# Side-chain swaps in a nanobody directed at an amidase domain-containing protein

The surface covered by this nanobody consists mostly of loops. It comprises the extended N-terminal segment of the target, an N-acetylmuramoyl-L-alanine amidase domain-containing protein, together with a neighbouring loop and a helical stretch rich in aromatic residues and lysines.

Target sequence: MKFNRKYELGNNEGSSQLATHQYIIIHDTGNDNNKGINSGRNEAIYMSNHWQNAYTHAIVDDNDIYIVGTPPYVAYGAGAIANQRSPFQIELAHVNSQARFNKSYKMYIEAIKYFAKKYNIPLTLDTSGNGIKSHLWVSENIWGDHTDPYGYLKKWGISKAQLIKDLGAKTAKNNDYYDRALQVRAKTKVSRYRDLSFKRKVDTFPKGTLFDIYATIKYKNITRFKLANGLFITSNKAYVKRLK

Starting nanobody: EVQLVESGGGLVQPGGSLRLSCAASGFSLSDDPWIHWVRRAPGKGEELVARIRPKYGKTYYADSVKGRFTISADISKNTAYLQMNSLRVEDTAVYYCARDNLDDDDDSPSDYFFHWGQGTLVTVSS

Computed backbone of the complex, before any changes:
Amino acid sequence: MKFNRKYELGNNEGSSQLATHQYIIIHDTGNDNNKGINSGRNEAIYMSNHWQNAYTHAIVDDNDIYIVGTPPYVAYGAGAIANQRSPFQIELAHVNSQARFNKSYKMYIEAIKYFAKKYNIPLTLDTSGNGIKSHLWVSENIWGDHTDPYGYLKKWGISKAQLIKDLGAKTAKNNDYYDRALQVRAKTKVSRYRDLSFKRKVDTFPKGTLFDIYATIKYKNITRFKLANGLFITSNKAYVKRLK
Amino acid sequence: EVQLVESGGGLVQPGGSLRLSCAASGFSLSDDPWIHWVRRAPGKGEELVARIRPKYGKTYYADSVKGRFTISADISKNTAYLQMNSLRVEDTAVYYCARDNLDDDDDSPSDYFFHWGQGTLVTVSS
């Protein structure tokens, strides 16, 4: 996950309190006057310059995920009680087309799931206990008068049911495949291929062969190991053992 | 491997000074991390002391240490420092150096949010 940290608070800006790992709070900016090509950047700049009034950890548009508040320190997004319970709060910036929304929404979901995994927060939406909380849920159950993000999501065709489904969808990670390595040893015969789908086999190597891994490439719901010569091998833990 | 090694702790009288060092390896301070000094006093939880973002020179201090402590970094030595002046008995703690783990390549739940050093003990006592 890549983040734009250019507008991140510093120089004694924001809170120094560590949050408890209970909630990820989700928002939209509610700003239809700022939906142009730089809408996320403009929100991040504004928020960083007015942090004393309110700020979240992240703002996302179709270009970047902008960091403003430093996780897992408290942000000022949802009132003191909810803020103390949330190591990550995120704003979805407004945009002016379905294509831009679809891209920004995908990044929003990816960031939410990334930080939920990192902080061991369940992906359950608006339930009792720990989990993902809309600003609406915070307002109804703790403090405030906000309804975000549901109105904006609905405007672009995302129902609450669809949001629940998208939060609960598995990432493309499969535990049978390594997510990275620098070097592996073959546990059985291992073939090298020209392509990620393993349709164009080049050659086969015996058990015990060492492979130096140049890169790990995502392919559908799994990974492949790329060698320096541009060929690919399996990353399946049944076939290789990670040494590094 | 990310490693952080603290040094410079010790026994000091109230009003005295110490300088802590945090030597980093396995990453560069130019890679745009925050480096944190966090302390844990006996019977208390962890408290942020100060943090620095060396790439941009941004700093943050807890209210309890503002005006007394100064965080700095030397990118060429890959080292962060905490200069502690006007020390008080309540500054007695184990001081840890930590790096954030907002790493684009690591989405696995491990140390949650920090890579931690081993800590260095600071005792302020008459």
């Amino acid at each position: 996950m890549k983040f734009n940290r250019k507008y991140e608070l510093g120089n004694n800006e924001g809170s120094s309190q560590l949050a408890t790992h209970q909630y990820i709070i989700i928002h939209d900016t509610g700003n239809d006057n700022n939906k142009g090509i730089n809408s996320g950047r403009n929100e991040a700049i504004y928020m960083s310059n007015h942090w004393q009034n309110a700020y979240t950890h992240a703002i996302v548009d179709d270009n970047d995920i902008y960091i403003v508040g430093t996780p897992p320190y408290v942000a000022y997004g949802a009132g003191a009680i909810a803020n103390q319970r949330s190591p990550f709060q995120i704003e979805l910036a407004h945009v002016n087309s379905q294509a831009r929304f679809n891209k920004s929404y995908k990044m929003y979901i990816e960031a939410i799931k990334y930080f939920a995994k990192k902080y061991n927060i369940p992906l359950t939406l608006d339930t009792s206990g720990n989990g993902i909380k809309s600003h609406l849920w915070v307002s109804e159950n703790i403090w405030g008068d906000h309804t975000d993000p549901y109105g904006y999501l609905k405007k672009w065709g995302i129902s609450k049911a669809q949001l629940i489904k998208d939060l609960g969808a598995k990432t493309a990670k499969n535990n049978d495949y390594y997510d990275r390595a620098l070097q592996v040893r073959a546990k059985t015969k291992v073939s090298r291929y020209r392509d990620l789908s393993f349709k164009r086999k080049v050659d086969t190597f015996p058990k015990g062969t060492l492979f130096d891994i140049y890169a790990t490439i995502k392919y559908k719901n799994i990974t492949r190991f790329k060698l320096a010569n541009g060929l690919f091998i399996t990353s399946n833990k049944a076939y290789v053992k990670r040494l590094k | 491997e990310v490693q952080l090694v603290e040094s410079g702790g010790g026994l000091v009288q109230p009003g005295g000074s110490l300088r802590l060092s945090c030597a980093a390896s396995g990453f560069s301070l130019s890679d745009d991390p925050w480096i944190h000094w966090v302390r844990r006093a006996p019977g208390k939880g962890e408290e942020l002391v100060a943090r620095i973002r060396p790439k941009y020179g941004k700093t943050y201090y807890a209210d309890s240490v503002k005006g007394r402590f100064t965080i700095s970094a030397d990118i060429s030595k890959n080292t962060a420092y905490l200069q502690m002046n006007s020390l008080r008995v309540e500054d007695t703690a184990v001081y840890y150096c930590a790096r954030d783990n907002l790493d684009d390549d690591d989405d696995s739940p491990s140390d949650y949010f920090f890579h931690w050093g081993q800590g260095t003990l600071v005792t302020v006592s008459s």

All structures and binding effects described here are computed, and none is measured. Numbering is sequential along each chain and follows no antibody scheme. Every swap is in the nanobody, and each mutant is compared with the parent sequence, meaning the best design up to that point.

## R53→M

R53 in CDR2 hydrogen bonds to the backbone of target R5 and rests against that residue, bringing like charges together. With methionine, the modelled interface improves greatly, and the swap is carried forward. M53 still lies against R5, while the pose shifts so that nanobody D32 and Y56 also engage it and nanobody H36 leaves target Y73. Relief of charge repulsion probably outweighs the lost hydrogen bond.

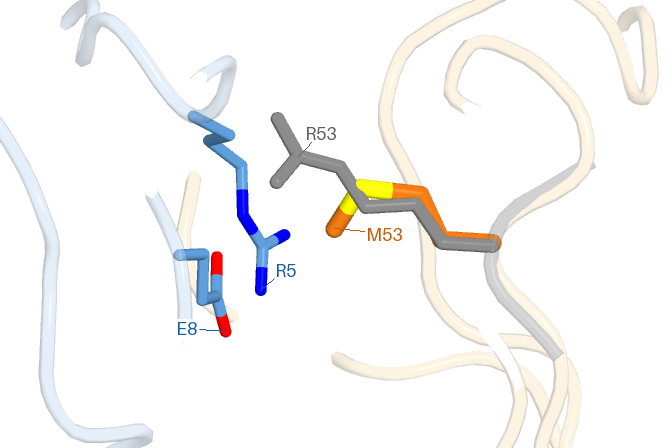
R53→M near target R5 and E8, with the old binder laid onto the new pose, the old side chain gray, the new one orange and target residues blue. These views use one predicted model apiece and draw its polar contacts as dashes; the text counts only contacts that most of the models share.

## W34→L + Y56→Q

W34 in CDR1 packs against target E8 and hydrogen bonds to it, while Y56 in CDR2 covers target R5 and K6. The predicted loss is large, and the parent sequence stands. No reliable pose emerges. Losing aromatic surface is a plausible cause, but the two swaps cannot be separated.

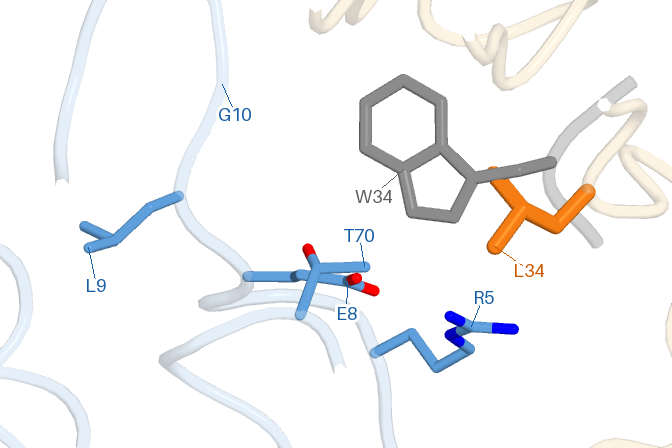
W34→L beside target R5, E8, G10 and T70.

## D103→Y + S108→D

In CDR3, D103 only grazes target M1, F3 and Y114, and S108 is similarly marginal at target Y219 and K220. Predicted binding is stronger, so both swaps enter the parent sequence. Y103 packs against F3 and bonds through its backbone to Y114. D108 has no persistent partner, and nanobody N101 loses a side-chain hydrogen bond to target K118. Aromatic packing may explain the gain, although neither swap is tested alone.

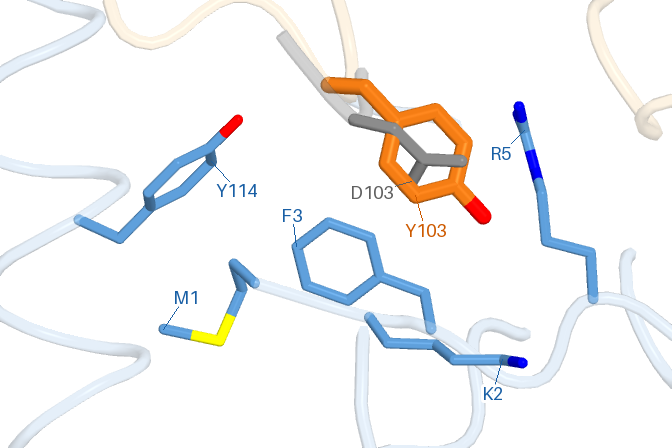
D103→Y among target M1, K2, F3, R5 and Y114.

## R51→G + T59→S

In CDR2, R51 hydrogen bonds to target T70, and the backbone of T59 pairs with that of target N11. The calculation strongly disfavors this mutant, which is set aside. S59 preserves the backbone pairing, but G51 makes no lasting contact, and the shifted pose costs nanobody D32 and K58 some of theirs. Removal of the arginine side chain seems the likelier cause.

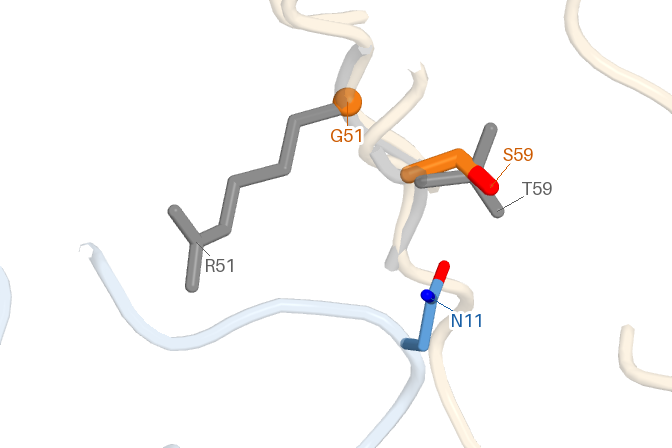
T59→S and R51→G with target N11, the old binder laid onto the new pose.

## P33→V + Y112→F

P33 in CDR1 brushes target R5, and Y112 in CDR3 sits against target L18 and P72. The pair is predicted to be beneficial and is retained. Both new residues keep the old contacts, and framework K66 of the nanobody now reaches target N12. Phenylalanine may better suit the nonpolar patch, or valine may relax CDR1, but the contacts do not settle the matter.

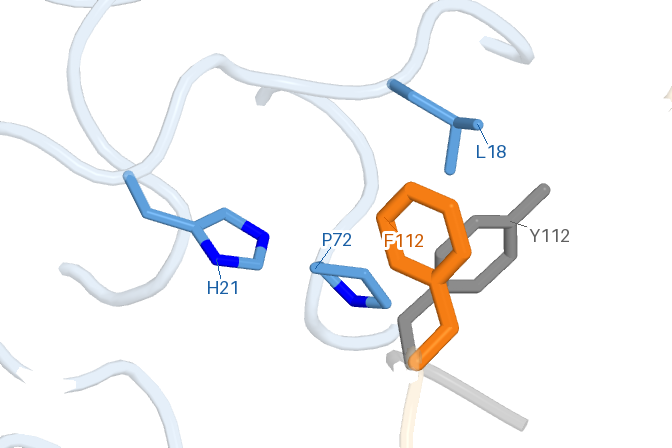
Y112→F beside target L18, H21 and P72.

## N101→Q + P109→W

Within CDR3, the backbone of N101 bonds to target K118, and P109 rests on target N120. The modelled interface deteriorates sharply, leaving the parent sequence unchanged. Q101 keeps the backbone bond, but W109 finds no stable contact, the pose moves, and nanobody F112 leaves target P72. Replacing a rigid proline with a bulky residue may distort the loop.

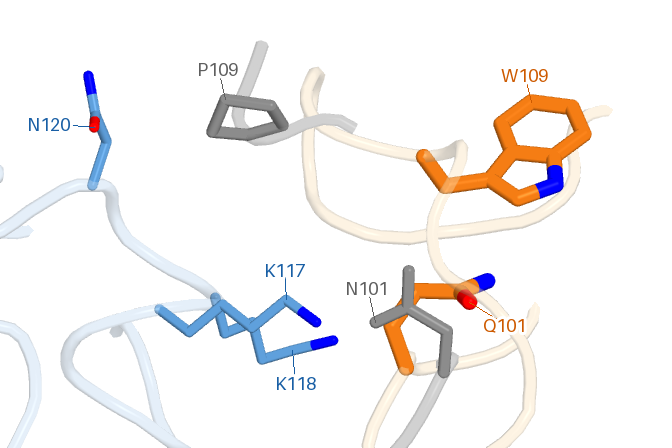
N101→Q and P109→W near target K117, K118 and N120.

## Y56→F + Y103→F

Y56 lies on target R5 and K6, while Y103 packs against target F3 and, in the current parent sequence, hydrogen bonds to its backbone. Removing both hydroxyls brings a large predicted loss, and neither swap is kept. F56 retains its packing. F103 touches F3 and R5 but cannot make the hydrogen bond, and nanobody L102 loses contact with F3. The missing bond is a reasonable suspect, though position 56 may contribute.

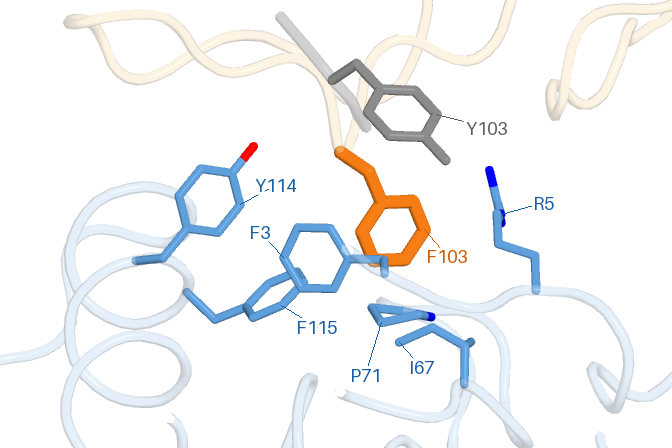
Y103→F near target F3, R5, Y114 and F115, the old binder laid onto the new pose.

## W34→Y + Y56→R

W34 supplies packing and a hydrogen bond at target E8, and Y56 contacts target R5 and K6. Predicted binding is much weaker, and the mutant is dropped. The complex cannot be modelled with confidence. Arginine could be repelled by the two basic target residues, and tyrosine may not reproduce the geometry of the indole.

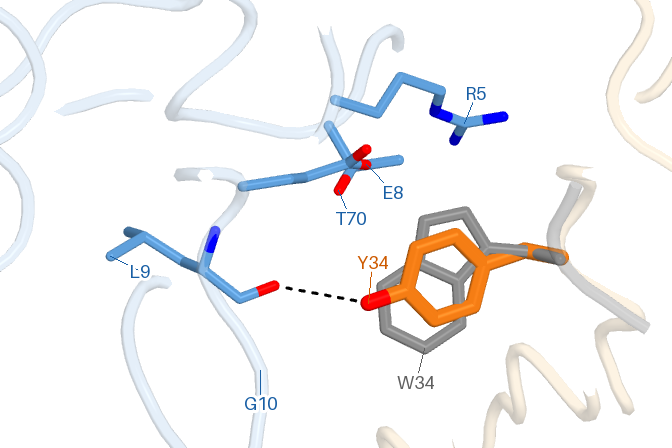
W34→Y beside target R5, E8, G10 and T70.

## D32→K + R51→Y

D32 in CDR1 touches target R5 and bonds to it through the backbone, while R51 bonds to target T70 and leans on target Y73. This combination is predicted to be highly deleterious and is not adopted. With no dependable pose, the reasons are conjectural: lysine brings positive charge near R5, and tyrosine may fit poorly where the flexible arginine lies.

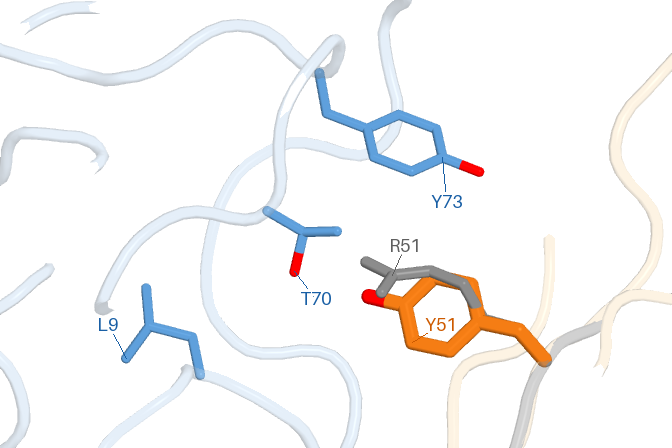
R51→Y near target L9, T70 and Y73, the mutant laid onto the earlier design's pose.

## D107→E

D107 in CDR3 forms a salt bridge with K117 on the target helix. Lengthening it is predicted to be roughly neutral, and the parent sequence keeps aspartate. E107 packs against K117 without the salt bridge, and nanobody K66 loses target N12. This ion pair therefore appears replaceable.

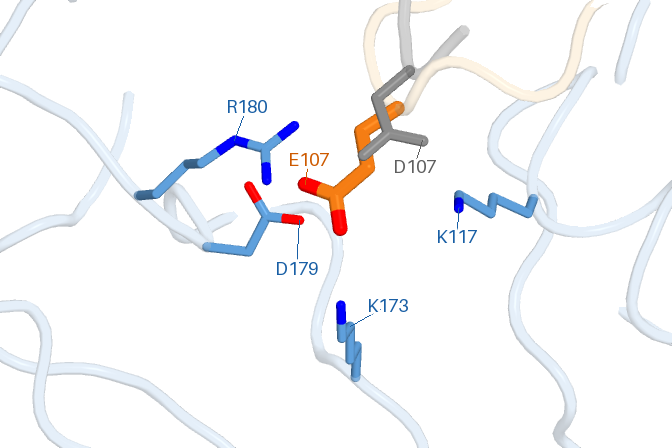
D107→E with target K117, K173, D179 and R180, the old binder laid onto the new pose.

## D104→L

The backbone of D104 in CDR3 hydrogen bonds to target Y114 and K118. Leucine is strongly disfavored by the calculation and is discarded. The pose shifts, those bonds disappear, and L104 only skims Y114. Because the lost bonds belong to the main chain, aspartate may act indirectly by supporting the loop's shape.

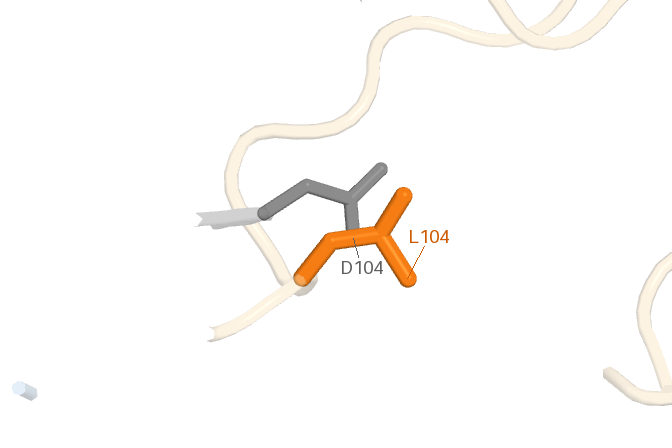
D104→L, with the old binder laid onto the new pose and no target residue close enough to be drawn.

## D105→K + D107→S

D105 in CDR3 lies at the fringe of target Y114 and K117, and D107 pairs with the charge of K117. The modelled interface deteriorates, so the parent sequence is kept. K105 packs against Y114, S107 hardly reaches target K118, and nanobody D106 takes over the salt bridge. Farther away, nanobody R51 and T59 lose contacts with target Y73 and N12, respectively. A less acidic loop may be a poorer match for this lysine-bearing helix.

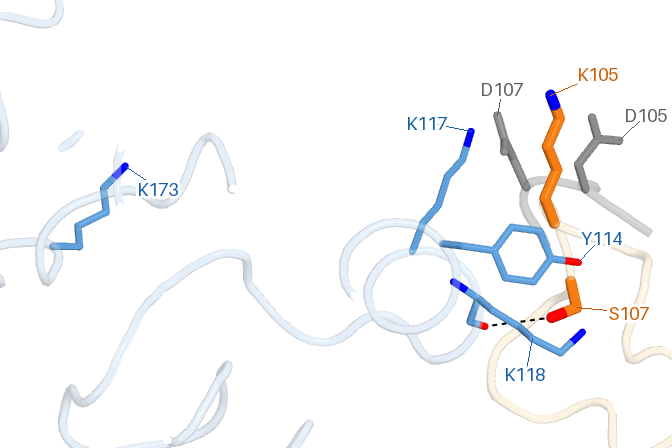
D105→K and D107→S near target Y114, K117, K118 and K173.

## D32→Y + Y103→F

D32 engages target R5, and Y103 meets target F3 with both ring and hydroxyl. A large predicted loss follows, and the swaps are rejected. No trustworthy pose is available to explain it. The result agrees with a role for the Y103 hydroxyl, but added bulk or lost charge at position 32 could also be responsible.

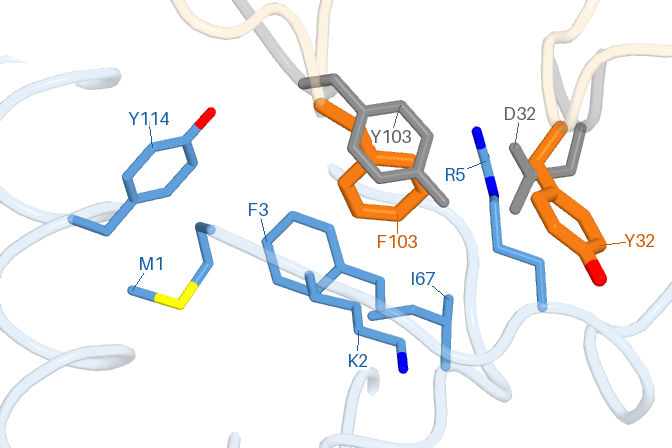
Y103→F and D32→Y near target F3, R5 and Y114, the mutant laid onto the earlier design's pose.

## W34→H + L102→D

W34 contacts target E8, while L102 in CDR3 nestles against target F3, R5 and F115 and bonds through its backbone to target Y114. Predicted binding is far weaker, and the parent sequence stands. The nanobody's placement becomes uncertain. A carboxylate among aromatic rings is probably costly, and histidine offers less packing surface than tryptophan.

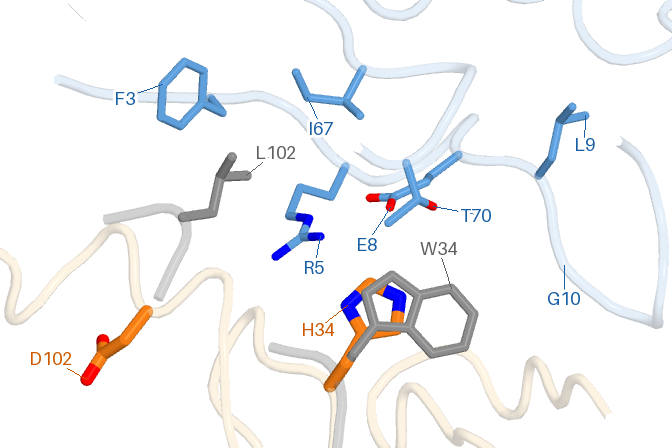
L102→D and W34→H near target F3, R5, E8 and I67, the mutant laid onto the earlier design's pose.

## R53→M + D103→Y + S108→D + P33→V + Y112→F

The best design carries these five swaps. It shows a large predicted gain over the starting nanobody, and its interface is modelled with moderate confidence.

Final sequence: EVQLVESGGGLVQPGGSLRLSCAASGFSLSDDVWIHWVRRAPGKGEELVARIMPKYGKTYYADSVKGRFTISADISKNTAYLQMNSLRVEDTAVYYCARDNLYDDDDDPSDFFFHWGQGTLVTVSS

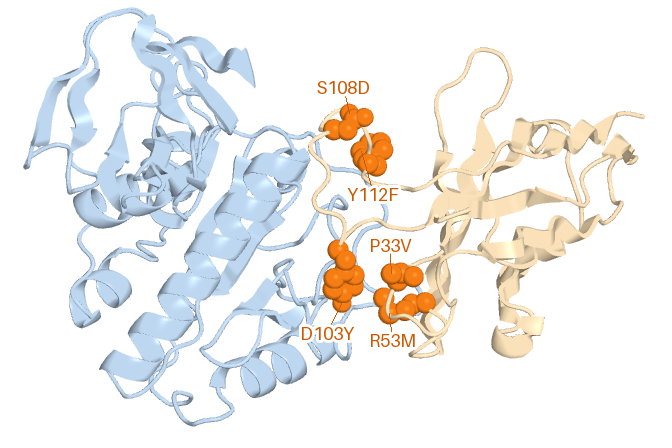
The whole final complex, with the target pale blue, the binder pale orange and side chains that differ from the start as orange spheres.

Around target R5, the predictions favor an uncharged side chain such as methionine at nanobody position 53, the clearest gain from a single swap. Nanobody D32 and Y56 flank the same arginine, and D100 forms a salt bridge with it. The favored design also places L102 and Y103 against target F3, F112 against target L18 and P72, W34 at target E8, and R51 at target T70 and Y73. Evidence for these hydrophobic and hydrogen-bonding side chains comes from paired swaps, so their individual weights are uncertain. Nanobody residues 58 to 61 hold the target's N-terminal loop, largely through hydrogen bonds involving backbone atoms.

Along the target helix, the predictions favor an acidic CDR3 that retains D104 and probably P109, with either aspartate or glutamate at position 107. They argue against positive charge near target R5 and against leucine at nanobody position 104. More tentatively, they disfavor a charge at position 102, replacement of W34 or R51, and loss of the Y103 hydroxyl.